The binder covered a largely helical surface of an HTH deoR-type domain-containing protein from Enterobacteriaceae, where exposed hydrophobic side chains lay among many arginines, with an acidic patch off to one side.

Target sequence: MTNTVKINQIDRVAIAVLHMPGCVIRDICEALDVSASTACNFLRSLTRKGIITRKHNGTQYVYTAAEGACIPDVVLPFMLEKPKDPEKLQAVEALAQELELKGLWRRAATQYTSALNMACNSNEMLRLCQRRDACYRRAARRA

Starting minibinder, 67 residues in two helices with short loops: MSLRERYRAFERALRKMERRFASQFRRRRRNGRSSRSLLNRFQRAEKQMMKKYQPVIQAAADAEEED

Structure prediction before any mutation:
Amino acid sequence: MTNTVKINQIDRVAIAVLHMPGCVIRDICEALDVSASTACNFLRSLTRKGIITRKHNGTQYVYTAAEGACIPDVVLPFMLEKPKDPEKLQAVEALAQELELKGLWRRAATQYTSALNMACNSNEMLRLCQRRDACYRRAARRA
Amino acid sequence: MSLRERYRAFERALRKMERRFASQFRRRRRNGRSSRSLLNRFQRAEKQMMKKYQPVIQAAADAEEED
């Protein structure tokens, strides 16, 4: 497969840190589909080179791109993930919550289903599933 | 099968699917593995489930409005 630009793994990590200031190692693993050991090695190397900086928050290190660092201006696949229209996702969730207040649980669940099709990470997916499941449980008790 | 019985079958199928995927998401986070392919698989399964049960989902929603 030929792509427009080939980016090595260490540069991919640097680009991810630039896009996610204050990120932790788990954020890099999820964004780039890499193991914790791989992410750790590249984060350490980038820190030694002065391309990124780190600060310990009491629990773990958080990473930020160093001021003036030379990091490629390239768009990675995780930057192009859904939703393409985050305002639409927010509007659908607001409608679902409005329907919940009216006790229209099954209609609210339909709106949460639409939101799930727009979700682009596992946290959004699991949260929306939990809300929808609660709507279905409330609808079953009422009936 | 009545509408009520069909709707409950849909709910059980959906919860079972969601629980299996939630378990897989937690396992991948424990092992430091990416969840991206799992997210894509879940969204495809979700769409197939909704398509299969669309008539039941719509009928139940219509009945709810009349309460």

The binder's first helix ran past target Y136, C129 and S122, and its second crossed target M125, R132 and T113. The connecting loop approached the acidic patch at target D33, while the binder's acidic tail met target R106 and R107. All structures and binding effects described here were inferred by computation, not observed in experiments.

## Trial 1: E46D

Binder E46, in the second helix, formed a salt bridge with target R132. Shortening it to aspartate raised predicted affinity, and this variant became the incumbent, the design on which further edits were made. D46 kept the bridge, binder E18 lost its own to R132, and binder Y7 gained a hydrogen bond to the backbone of target Y136. The shorter acid may have let the helices settle more favorably.

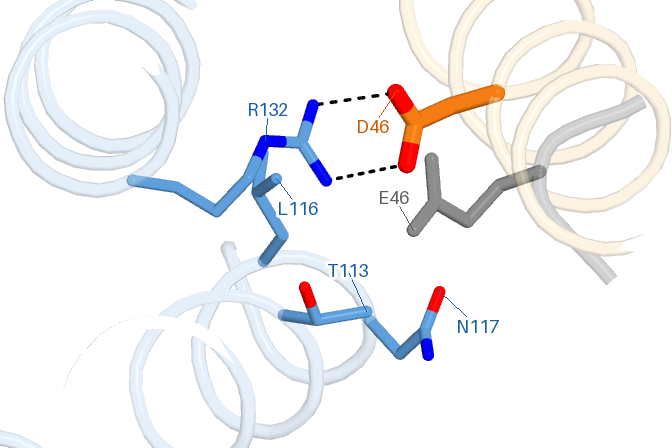
E46D beside target T113, L116, N117 and R132, with the old side chain gray, the new one orange and target residues blue. Each close-up shows one of several predicted models, with close polar atoms joined by dashes; the discussion ignores those that don't recur across predictions.

## Trial 2: L14Y

In the first helix, binder L14 rested against target D133 and Y136. With tyrosine there, the design scored far below the incumbent. No reliable bound arrangement emerged, suggesting that the site could not accommodate a large, rigid ring.

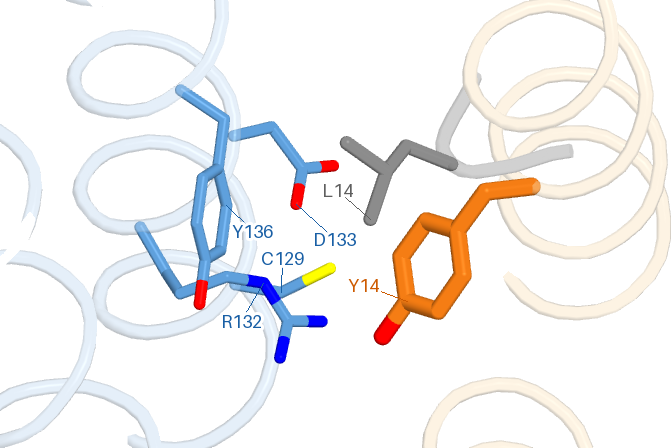
L14Y laid onto the earlier pose, with target C129, R132, D133 and Y136.

## Trial 3: A22D

This edit put a charge at binder A22, a first-helix residue lying against target L126. Predicted affinity held about level, and alanine stayed. D22 only grazed L126, so that small hydrophobic contact probably contributed little, or shifts elsewhere made up for it.

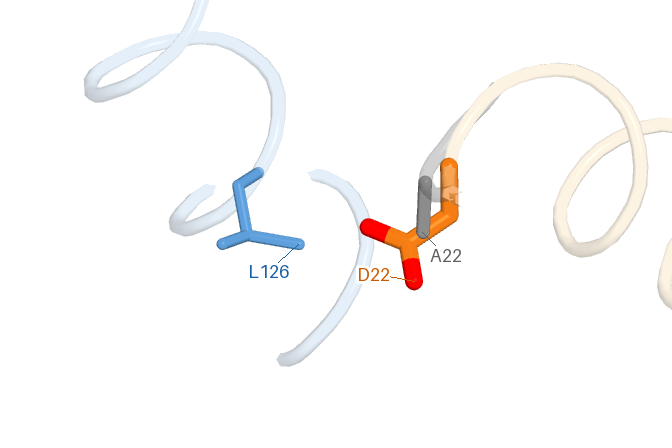
A22D next to target L126.

## Trial 4: E18Y

Binder E18, in the first helix, touched target C129 and hydrogen-bonded to Q130, but sat near the like charge of D133. Predicted affinity fell sharply with tyrosine. The variant could not be placed on the target with confidence; the ring's bulk probably outweighed any relief from charge repulsion.

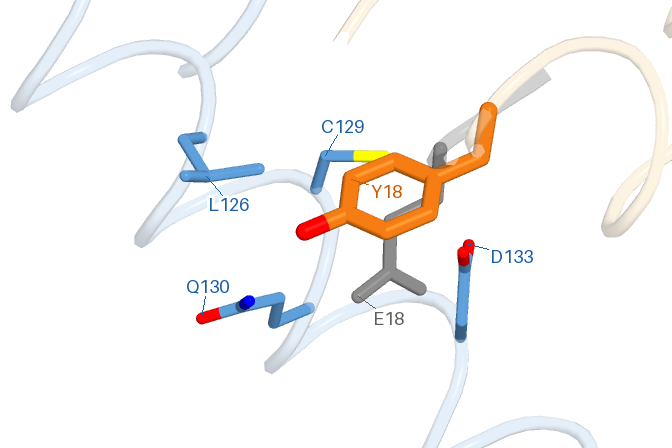
E18Y laid onto the earlier pose, with target L126, C129, Q130 and D133.

## Trial 5: E18L/G32E/K47L

Besides replacing E18 and its contacts with target C129 and Q130, this trial changed binder loop residue G32, whose backbone hydrogen-bonded to that of target A36, and second-helix K47, which brushed target N117. The combination scored below the incumbent. Neither leucine made more than a glancing contact, and E32 had no stable partner. Losing hydrogen bonds without burying the leucines may explain the drop, though no single edit could be blamed.

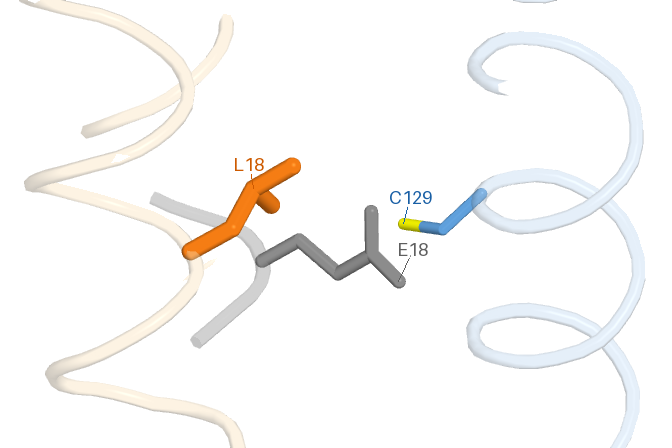
E18L beside target C129.

## Trial 6: L14W

Tryptophan took the place of binder L14 against target D133 and Y136. A large fall in predicted affinity followed. W14 still met both residues, but binder Y7 lost its hydrogen bond to the backbone of target Y136, and binder F21 left target M125. As with tyrosine, the ring was likely too large to fit without disturbing the helix's seating.

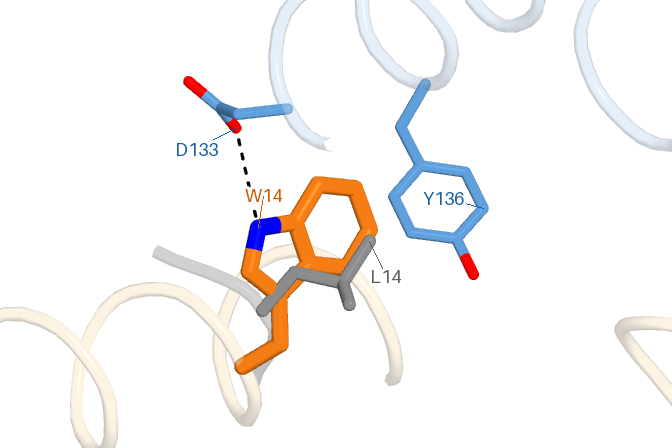
L14W against target D133 and Y136.

## Trial 7: S34M

From the connecting loop, binder S34 hydrogen-bonded to target D33 and the backbone of target C29. The methionine variant scored far below the incumbent. M34 lay against target N121 and S122 instead, and binder R36 no longer leaned on target E30. Removing the hydroxyl plausibly cost the loop an anchor in this pose.

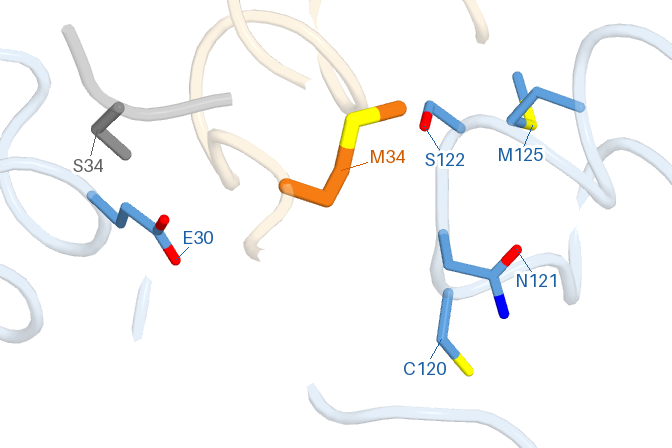
S34M with target E30, C120, N121, S122 and M125.

## Trial 8: E18S/R36I/A61L

Binder E18 still faced target C129, Q130 and D133. At opposite ends of the second helix, binder R36 hydrogen-bonded to the backbone of target E30, and binder A61 just reached target R106. Predicted affinity rose, and all three edits were carried forward.

The binder shifted on the target. L61 settled against target R106 and R107, while S18 only skimmed target R132, and I36 target F78 and M79. Less charge repulsion and leucine's contact with the arginines' hydrocarbon stems could both have helped, but their effects were not separated.

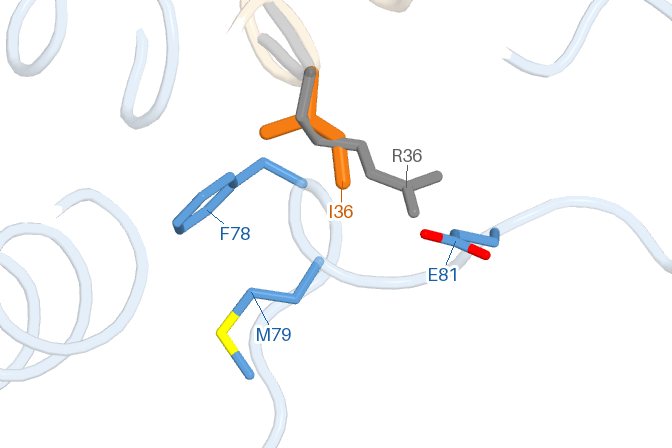
R36I near target F78, M79 and E81.

## Trial 9: L14F

In the new pose, binder L14 nestled against target R132 and Y136. Phenylalanine sent predicted affinity steeply down. F14 kept both partners, yet binder Y7 lost contact with target Y136, and binder A60 with target R106. Since even a ring without polar groups fared badly, size and shape seemed the likely cause.

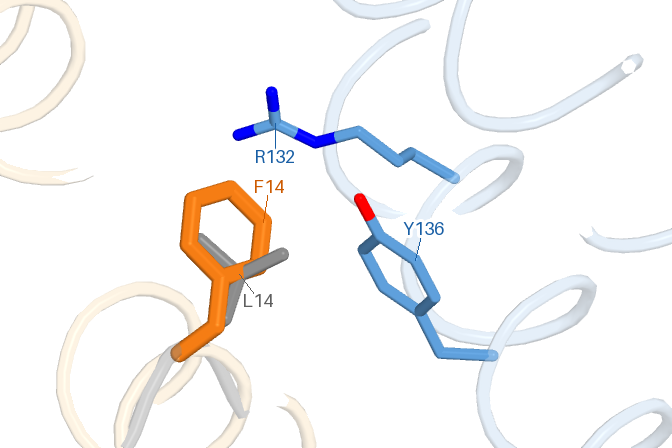
L14F against target R132 and Y136.

## Trial 10: L39V

Binder L39, in the second helix, covered target C120 and M125. The valine variant scored about even with the incumbent and was not kept. V39 retained both contacts and added target N121, suggesting that either aliphatic side chain could serve here.

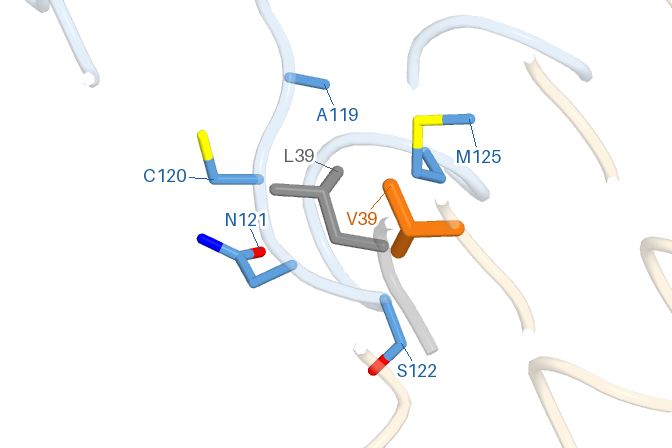
L39V among target A119, C120, N121, S122 and M125.

## Trial 11: R41Y/Q43E/L61Q

Along the binder's second helix, R41 touched target E30, Q43 hydrogen-bonded to the backbone of target L116 and A119 while touching M125, and L61 lay on target R106 and R107. Together the edits lowered predicted affinity.

The pose moved: Y41 found no lasting contact, E43 traded its former partners for a salt bridge with target K82, and Q61 kept only target R106. Unlike glutamine, charged glutamate cannot donate side-chain hydrogen bonds to backbone carbonyls, which may account for part of the loss.

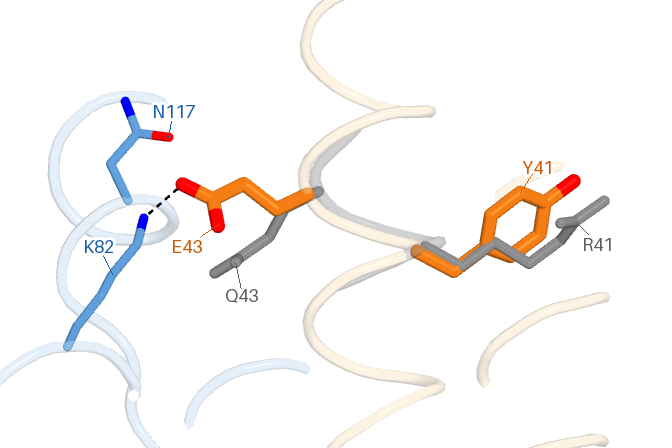
Q43E and R41Y with target K82 and N117.

## Trial 12: K47Y

Binder K47 made only marginal contact with target N117. Exchanging it for tyrosine put the design below the incumbent. Y47 did not engage the target consistently, the pose shifted, and binder R28 lost its salt bridge with target D27. The contacts at position 47 did not explain these distant changes.

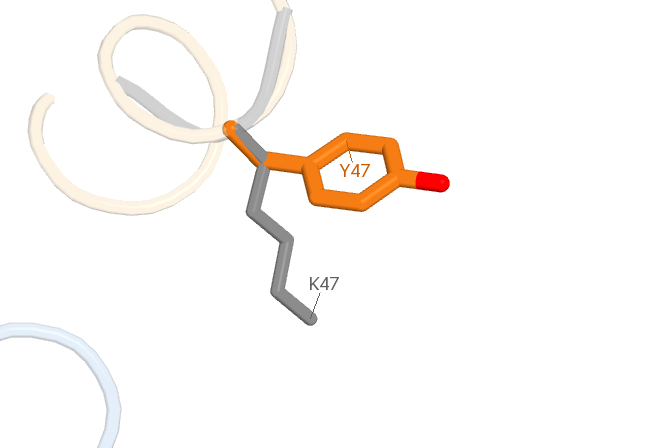
K47Y, with no target residue close enough to be drawn.

## Trial 13: F25V

Late in the first helix, binder F25 spanned target S122, M125 and L126. Predicted affinity rose with valine, giving a new incumbent. V25 held on to S122 and L126, while binder F21, one turn away, gained contacts with target M125, L126 and C129. Trimming one side chain apparently made room for its neighbor on this hydrophobic patch.

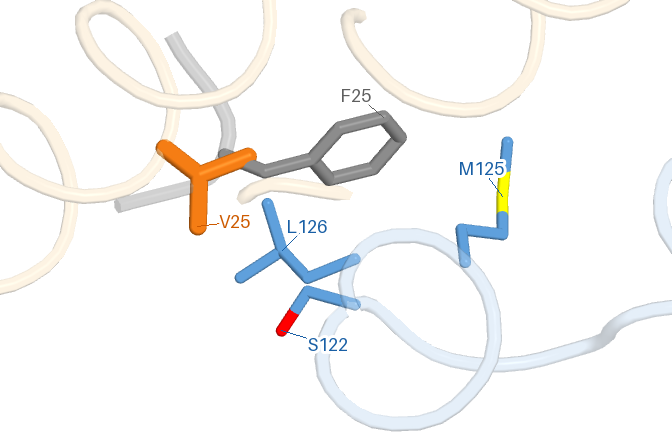
F25V against target S122, M125 and L126.

## Trial 14: R15M

Binder R15, in the first helix, scarcely reached target D133. Methionine left predicted affinity essentially unchanged, so arginine remained. M15 lay against target D133 and R137, but binder E11 lost contact with target Y136, and the two effects may have cancelled.

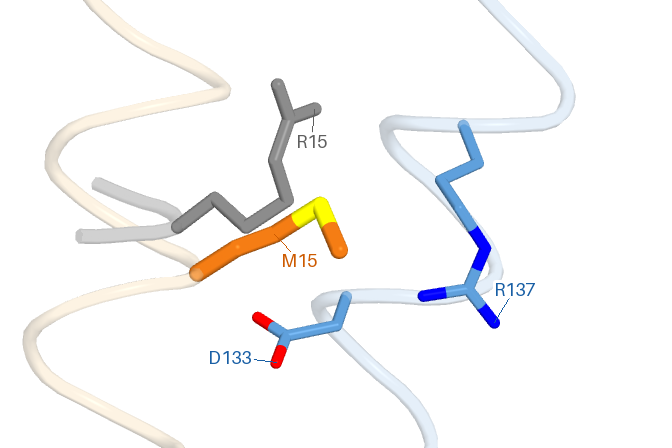
R15M beside target D133 and R137.

## Trial 15: A60G

Near the end of the second helix, binder A60 sat against target R106. The glycine variant scored above the incumbent and replaced it. G60 itself hardly met R106, but binder E64 gained contact with target L104 and hydrogen bonds to the backbone of target W105 and R106. Glycine usually destabilizes a helix, yet here its small size or flexibility may have helped the tail dock.

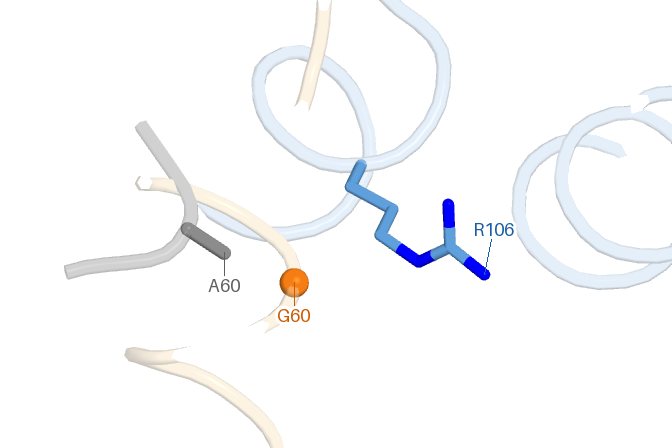
A60G next to target R106.

## Trial 16: L14W/R41F/L61N

Binder L14 touched target R132 and Y136, binder R41 now formed a salt bridge with target E30 despite the nearby positive charge of target R26, and binder L61 covered target R106 and R107. Predicted affinity fell, and the incumbent stood.

W14 met target D133 and Y136, and F41 had no steady partner. N61 kept both arginine contacts and added hydrogen bonds to target R107 and T110, while binder E64 lost its salt bridge with R107. Tryptophan was a likely contributor, given trial 6, although the lost salt bridges could also have mattered.

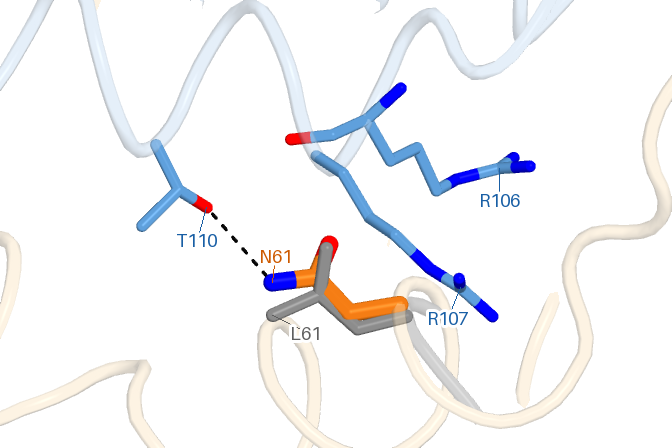
L61N with target R106, R107 and T110.

## What the predictions favored

The best design carried E18S/F25V/R36I/E46D/A60G/A61L. It scored far above the start, with a confidently predicted interface.

Final sequence: MSLRERYRAFERALRKMSRRFASQVRRRRRNGRSSISLLNRFQRADKQMMKKYQPVIQAGLDAEEED

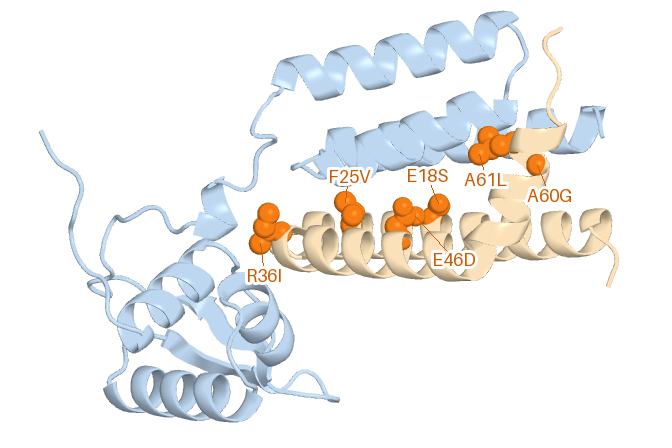
The whole final complex, with the target pale blue, the binder pale orange and side chains that differ from the start as orange spheres.

At the center of the interface, the predictions favored hydrophobic side chains of fitting size: leucine at binder position 14 against target R132 and Y136, and valine at binder position 25, sharing the target's M125 and L126 patch with binder F21 and F42. Binder position 39 accepted leucine or valine.

Around that center, the favored design had a short acid at binder position 46 for target R132, a hydrogen-bond donor at 43 for the target backbone, and arginines at 28, 33 and 41 facing target D27 and E30. Glycine at binder position 60 went with a closer fit of binder E64 against target L104 through R107. Binder S18, I36 and L61 were supported only as a group.

The predictions argued most strongly against aromatic rings at binder positions 14 and 18 and, in the earlier pose, methionine at 34. They also disfavored tyrosine at 47 and the combinations that replaced binder R41 and L61. Overall, they favored compact side chains that let their neighbors reach this target over added bulk.